Q: What is the target, and where does the binder sit?

A: It is a deazaflavin-dependent nitroreductase family protein from Cryptosporangium. The site includes the target's N-terminal helix around F4, a loop bearing H22 and W23, strand residues P45 and L46, a loop around G61, and a helix carrying D118, Y122 and K125. All structures and outcomes here are computational predictions, not assay results.

Q: The target sequence is: MASFNDTVIENFRANDGVLGGHWEGKETLLLHTPGRKSGKNFVNPLVAAPFEGSYIVCGSGGGVPEDPQWVANLEAVDGPVTVELGSRTVQADVRVVRPGRDDDWEKLYGVWREYWPDAADYETKTDRKFPVAVVTVR

The starting design, a 63-residue helical minibinder, is: SIEEKIEEIIEELIKQLEKAGNELAYGLINKLKDGDREEKIKIMFDAAEYIPELKEEVKDLFS

Predicted structure:
Amino acid sequence: MASFNDTVIENFRANDGVLGGHWEGKETLLLHTPGRKSGKNFVNPLVAAPFEGSYIVCGSGGGVPEDPQWVANLEAVDGPVTVELGSRTVQADVRVVRPGRDDDWEKLYGVWREYWPDAADYETKTDRKFPVAVVTVR
Amino acid sequence: SIEEKIEEIIEELIKQLEKAGNELAYGLINKLKDGDREEKIKIMFDAAEYIPELKEEVKDLFS
């Protein structure tokens, strides 16, 4: 039985990184992170706001009360990660940017929030402020 | 009724999307729960494209 995630990833790959429907006209990427326990590669489809030659992705989880696991997994990585963008598979440098910790969080989250207006709805679901990550293709 | 079948499909979509648990899935769940009728139907079609079993049910509903 194919899961929602498996089908999203299949459609992303089959259509040169384009997800139609609700995500029509928006950039998405597949973020690869190693699982801390298993070492297995996990793949997360994310809305990716273009910004100054990089992309901003967000740990909103759609407004869930806790950060998605990929945020902590990503922050634990030493070195670049694999990212699928369009029809390309690339290595990217990543920087996790956290509210209350990093001075540029408000600016960078603001870029992502402007790019993906559904974020306003996510904000109504939780008091959590969402970490972001800046993804820069090598 | 068609309305009852739509509601049944939406309930099952939400269950399947909750299992996925990522931001794309929860974004759809939010719309399926909080949207007006027009938005819920649009999102039902969009979400069902990614859940093969329900894609056929949605197709049959309007055939």
């Amino acid at each position: 039985m194919a899961s929602f995630n498996d089908t999203v990833i299949e459609n992303f790959r089959a259509n040169d990184g384009v997800l139609g429907g609700h995500w029509e006209g928006k950039e998405t990427l597949l973020l690869h992170t190693p699982g801390r326990k298993s070492g297995k590669n996990f793949v997360n489809p994310l809305v990716a706001a273009p910004f100054e030659g990089s992309y901003i992705v967000c740990g909103s989880g759609g407004g869930v009360p806790e950060d998605p696991q990929w945020v902590a997994n990503l922050e634990a990585v030493d070195g670049p990660v694999t990212v699928e963008l369009g029809s390309r598979t690339v290595q990217a440098d990543v920087r996790v940017v956290r509210p209350g910790r990093d001075d540029d969080w408000e600016k960078l989250y603001g870029v992502w929030r402007e790019y993906w207006p559904d974020a306003a709805d996510y904000e109504t679901k939780t008091d959590r402020k969402f970490p972001v990550a800046v993804v820069t293709v090598r | 009724s068609i309305e009852e079948k739509i509601e049944e499909i939406i309930e099952e979509l939400i269950k399947q999307l909750e299992k996925a648990g990522n931001e794309l899935a929860y974004g759809l769940i939010n719309k399926l729960k909080d949207g007006d009728r027009e938005e819920k139907i649009k999102i039902m079609f969009d979400a069902a494209e990614y859940i093969p079993e329900l894609k056929e049910e949605v197709k049959d509903l309007f055939s």

Each step mutates the parent, the best design so far. The first is E23K/L28S/D46P. Binder E23 touches target G61, L28 lies against target F4, H22 and W23, and D46 meets target G21 and the H22 backbone. What happens?

A: The combination is predicted to be very harmful, leaving no reliable binding pose. Charge reversal, lost hydrophobic bulk and a proline within a helix could each contribute.

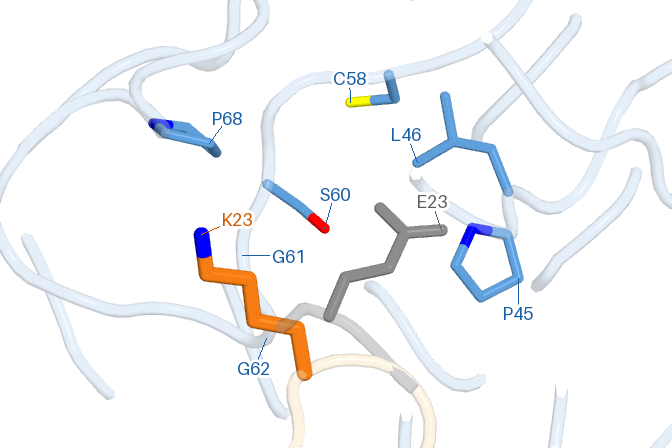
E23K near target L46, G61 and P68, with the old side chain gray, the new one orange and target residues blue. Throughout, dashed lines are the polar contacts of just the one model drawn; a bond that most other predictions lack is treated as absent in the text.

Q: What about I43L, where the binder's isoleucine rests against target H22?

A: It is predicted to be very harmful. Leucine still reaches H22, and binder K31 gains contact with target D118, so the contacts do not explain the drop.

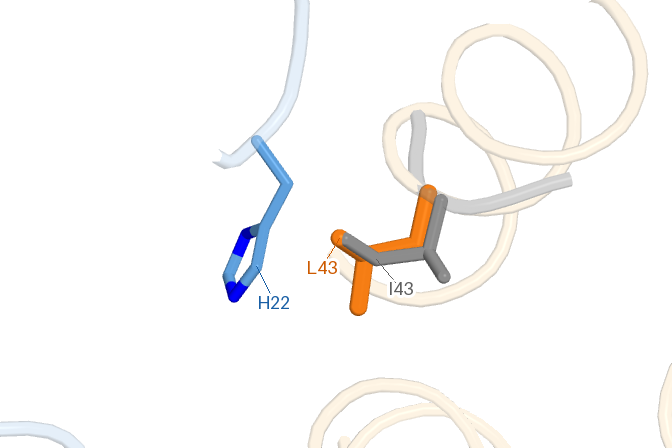
I43L beside target H22.

Q: Binder A20 touches target F4. How does A20E fare?

A: The prediction is harmful. Glutamate contacts target S3 and F4 and hydrogen-bonds to the F4 and N5 backbone. Perhaps those bonds do not repay the cost of stripping water from a charge.

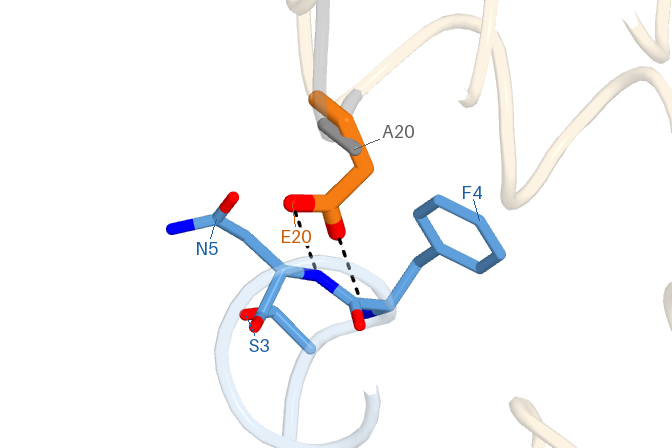
A20E with target S3, F4 and N5.

Q: Next is E23D/L24M/I51L. Binder E23 touches target G61, L24 meets target F4, W23 and P45, and I51 meets F4.

A: This set is predicted to be helpful and becomes the parent. D23 adds contact with target L46 and hydrogen-bonds to target W70 and the G61 backbone. M24 leaves F4 and spans target L19, W23, T28, P45 and L46, while L51 touches target M1 and F4. The short acid and flexible methionine plausibly fit better, though no mutation can be credited alone.

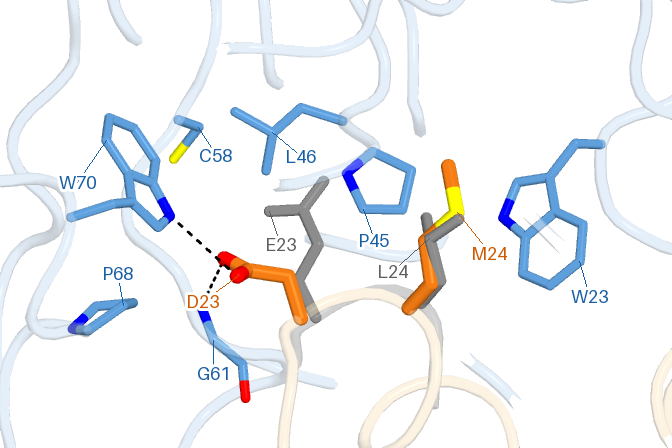
E23D/L24M among target W23, P45, L46, G61 and W70.

Q: Binder N30 hydrogen-bonds to the backbone of target G62 and touches target K125. What does N30P do?

A: It is predicted to be helpful and is carried forward. Proline keeps the K125 contact without the hydrogen bond, and binder K31 gains a salt bridge to target D121. Proline often disrupts helices, but here it may favor a useful local shape.

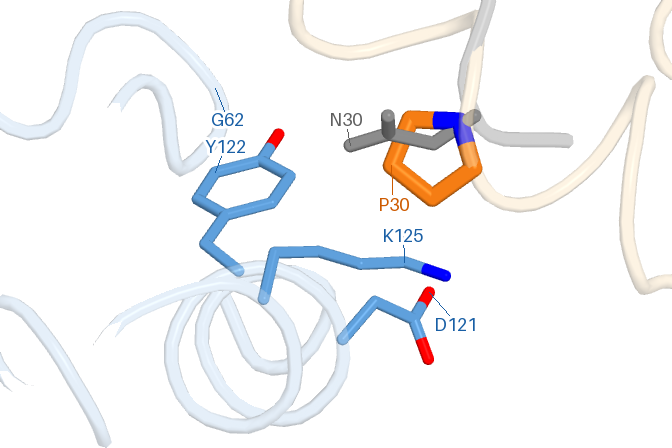
N30P near target G62, D121 and K125.

Q: And D23G/L51Q/E53A? Binder D23 bonds to target G61 and W70 and touches L46 and P68, L51 meets target F4, and E53 meets target M1.

A: Together they are predicted to be very harmful. G23 only grazes target G61 and G62, Q51 stays by F4, and A53 makes no lasting contact. Binder D34 also loses its salt bridge to target K125. Losing the aspartate's bonds is one possible cause among several.

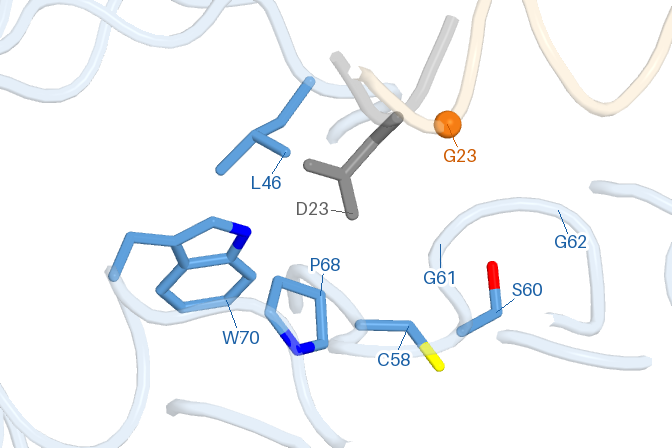
D23G near target L46, G61, P68 and W70.

Q: In A25M/L28M/E53H, binder A25 and L28 both start against target F4, L28 also against H22 and W23, and E53 against target M1. What follows?

A: A very harmful result is predicted, with no dependable placement of the binder. The methionines may crowd F4, but their effects are not separated from the histidine's.

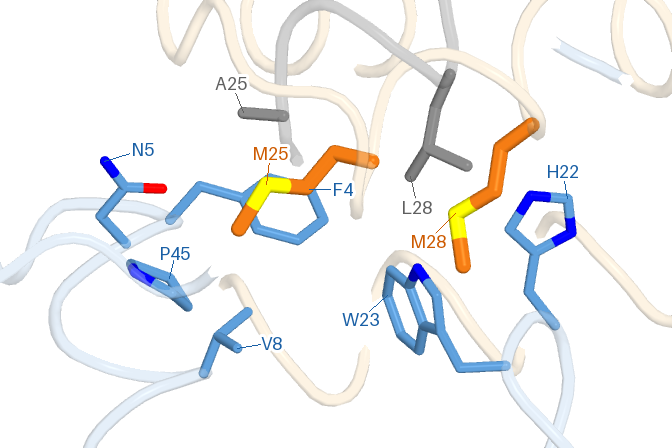
A25M/L28M around target F4, H22 and W23.

Q: Binder K31 touches target H22 and pairs with target D121. What about K31D?

A: The swap is predicted to be very harmful. Aspartate sits near target D118 and D121, so repulsion probably replaces attraction.

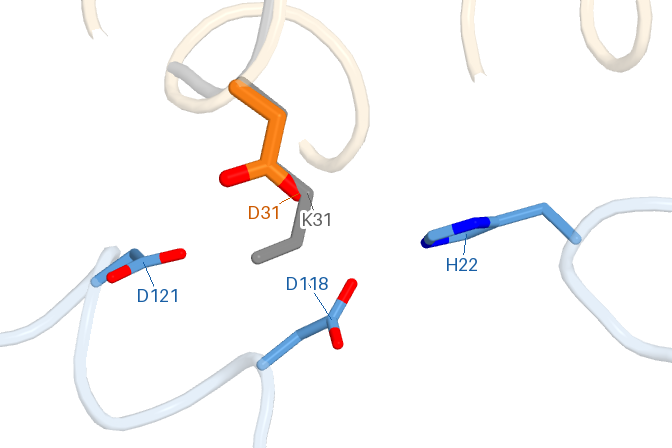
K31D facing target H22, D118 and D121.

Q: Then Y50N. The binder's tyrosine covers target F4, T7, V8, N11, L19 and W23, with hydrogen bonds to T7 and the G20 backbone.

A: This is predicted to be harmful. Asparagine keeps F4, T7 and V8 and bonds to N11, but no longer reaches L19, G20 or W23. It seems too small to fill the ring's place.

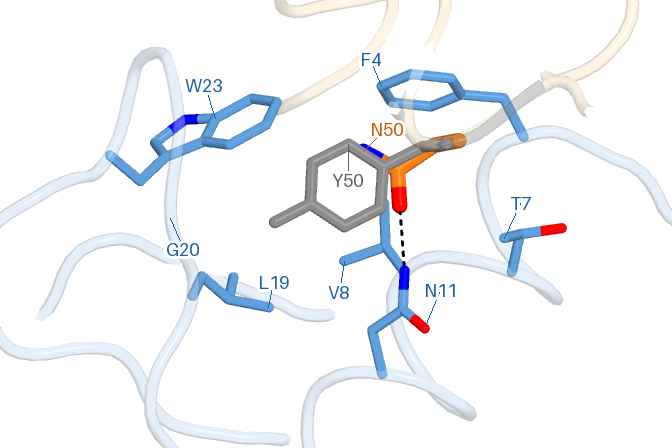
Y50N among target F4, T7, V8, N11 and W23.

Q: Binder L51 leans on target F4. How does L51K do?

A: It is predicted to be very harmful, and the complex becomes uncertain. A charge is probably unwelcome in the hydrophobic surroundings of F4.

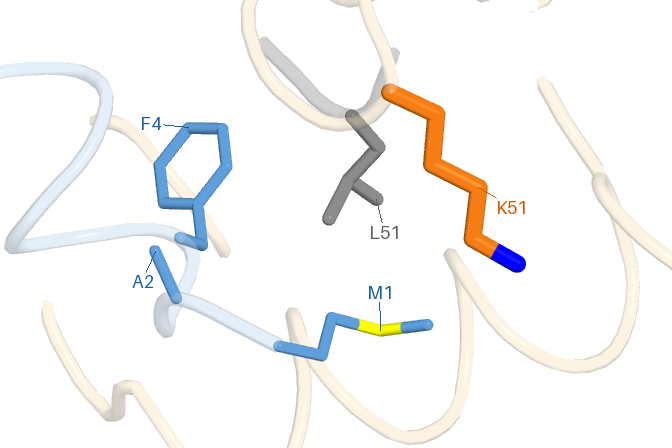
L51K near target M1, A2 and F4.

Q: Consider Y26F/L28K/L51F. Binder Y26 touches target V64, L28 meets target F4, H22 and W23, and L51 meets F4.

A: The trio is predicted to be very harmful, yielding no trustworthy pose. Burying a lysine among aromatic rings is a suspect, though either phenylalanine could also matter.

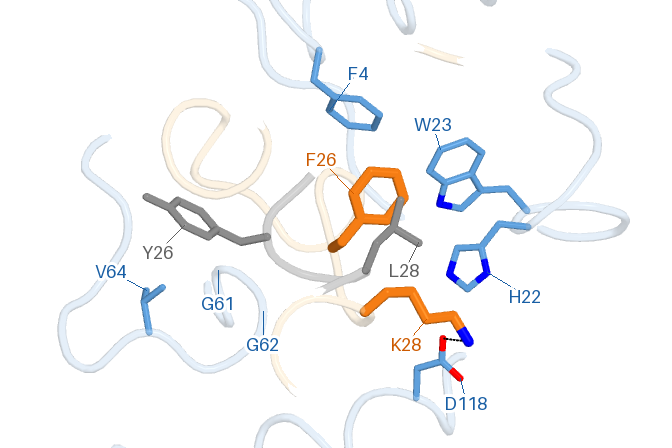
Y26F/L28K near target F4, H22, W23 and V64.

Q: What about A47G, where the binder's alanine just brushes target F4?

A: It is predicted to be harmless, with about the same outcome, so the parent stays. Glycine also only skims F4, suggesting the methyl group adds little.

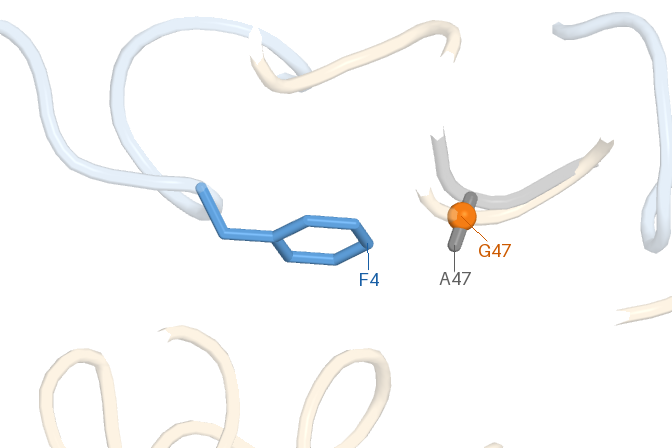
A47G beside target F4.

Q: Binder L17 also contacts target F4. What does L17V bring?

A: The predicted effect is very harmful. Valine still touches F4, and binder Y26 gains target G61, so the contacts offer no clear explanation. A shorter, beta-branched side chain may support the helix less well.

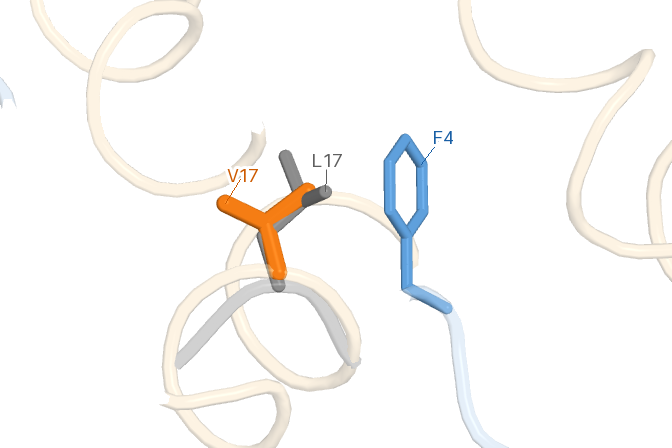
L17V beside target F4.

Q: Next comes N22D/D23E/E57K. Binder N22 bonds to target N5, D23 bonds to target G61 and W70, and E57 has no persistent target contact.

A: These are predicted to be very harmful. D22 touches N5 without the bond, E23 keeps the W70 bond but loses the one to G61, and K57 stays clear of the target. Binder A20 loses target F4, and Y50 loses target L19 and G20, hinting at a wider shift with no single identifiable cause.

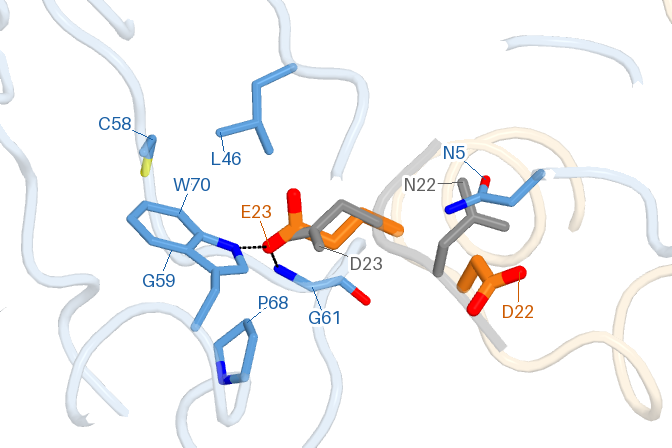
N22D/D23E near target N5, G61, P68 and W70.

Q: How does A25R fare, replacing the binder alanine against target F4?

A: It is predicted to be very harmful, and no convincing pose emerges. As with the earlier methionine, there may be too little room.

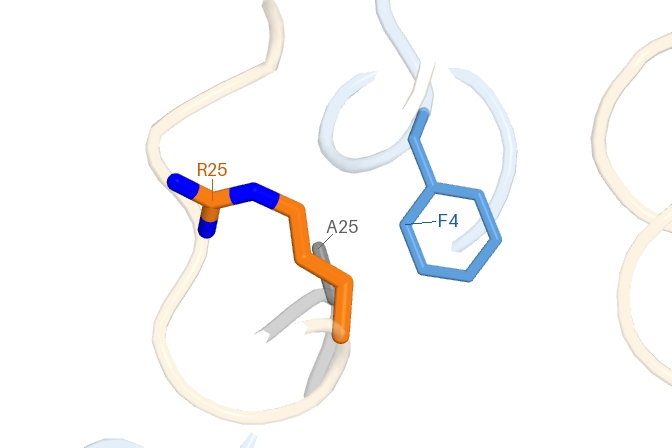
A25R beside target F4.

Q: And Y50D, at the binder tyrosine that stretches from target F4 to W23?

A: This is predicted to be very harmful, leaving the binder's position unresolved. Aspartate lacks the ring, as asparagine does, and its charge probably adds a penalty on this largely nonpolar patch.

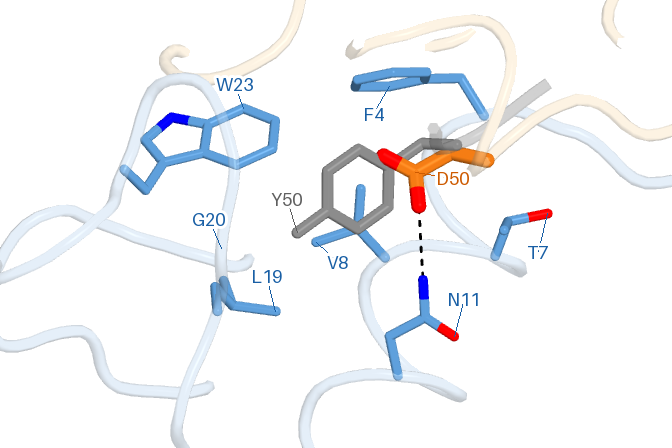
Y50D among target F4, T7, V8, L19 and W23.

Q: Binder N22 touches and hydrogen-bonds to target N5. What about N22S?

A: The change is predicted to be harmless, with no clear gain, and is not kept. Serine preserves the bond, while binder A20 trades its target F4 contact for a backbone bond to N5. A small, neutral polar group seems sufficient.

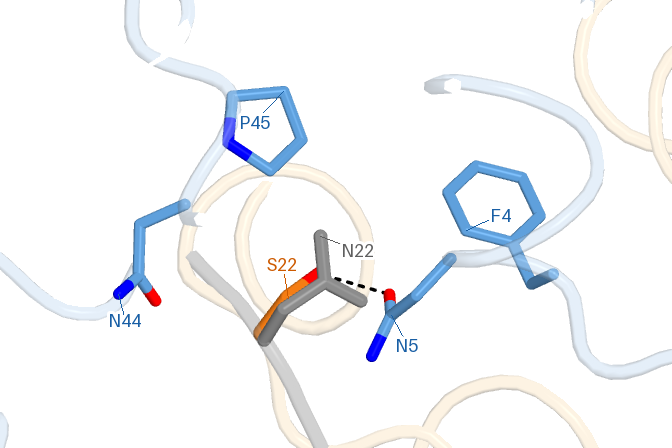
N22S near target F4 and N5.

Q: Now D23E/L28A/D46E. Binder D23 bonds to target G61 and W70, L28 meets target F4, H22 and W23, and D46 touches target G21 and H22.

A: The set is predicted to be very harmful, with no credible pose. Alanine may leave a cavity, or the longer acids may fit poorly.

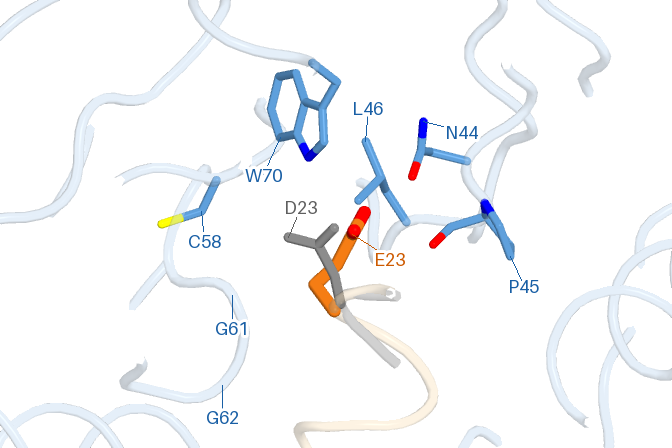
D23E laid onto the parent's pose, near target L46, G61 and W70.

Q: Binder G27 makes only glancing contact with target G62, D118 and Y122. What does G27Q do?

A: It is predicted to be helpful and becomes the parent. Glutamine hydrogen-bonds to target W23 and lies against target W116 and Y122, although binder D23 loses its bond to target G61. It appears to fill space that glycine leaves empty.

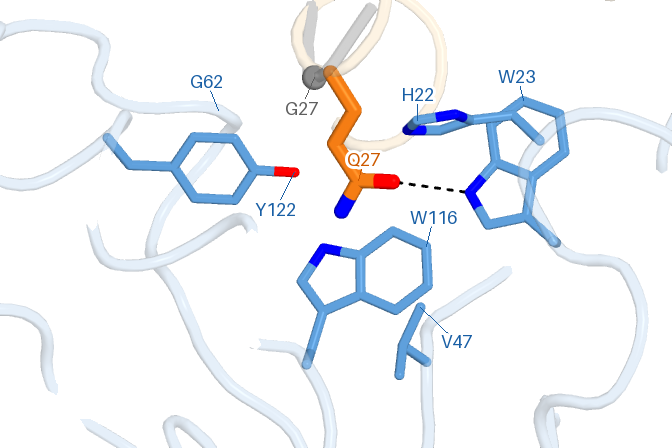
G27Q among target W23, W116 and Y122.

Q: Which design is best overall?

A: The one carrying E23D/L24M/G27Q/N30P/I51L, which is predicted to be far better than the start and has a confidently modelled interface.

Its sequence is: SIEEKIEEIIEELIKQLEKAGNDMAYQLIPKLKDGDREEKIKIMFDAAEYLPELKEEVKDLFS

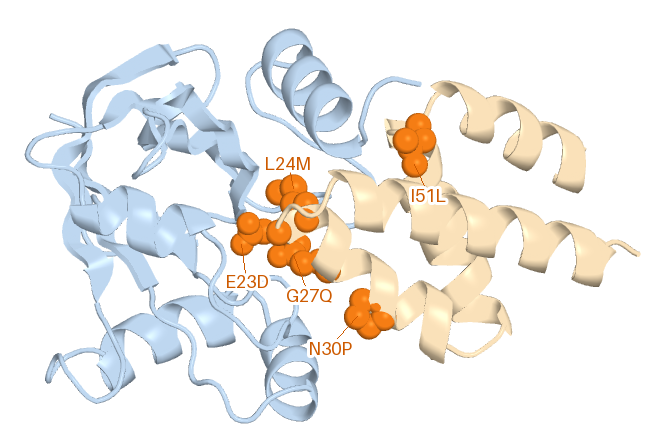
The final complex, with the target pale blue, the binder pale orange and side chains that differ from the start as orange spheres.

Q: What does this target want from a binder?

A: The predictions favor a nonpolar surround for target F4: leucines at binder positions 17, 28 and 51, alanines at 20 and 25, and a broad tyrosine at 50. They also favor binder D23 bonding to target W70 and M24 reaching target P45 and L46, though the evidence for these and for L28 comes only from combined mutations. Binder Q27 suits the space by target W23, W116 and Y122, P30 suits the edge by target K125, and K31 complements target D118 and D121. Binder position 22 accepts asparagine or serine, and 47 accepts alanine or glycine.

The predictions disfavor new charges around target F4, a bulky residue at binder position 25, an acid at 31 and a small polar residue at 50. Even the conservative swaps L17V and I43L are predicted to be very harmful, so similar chemistry does not guarantee a similar fit.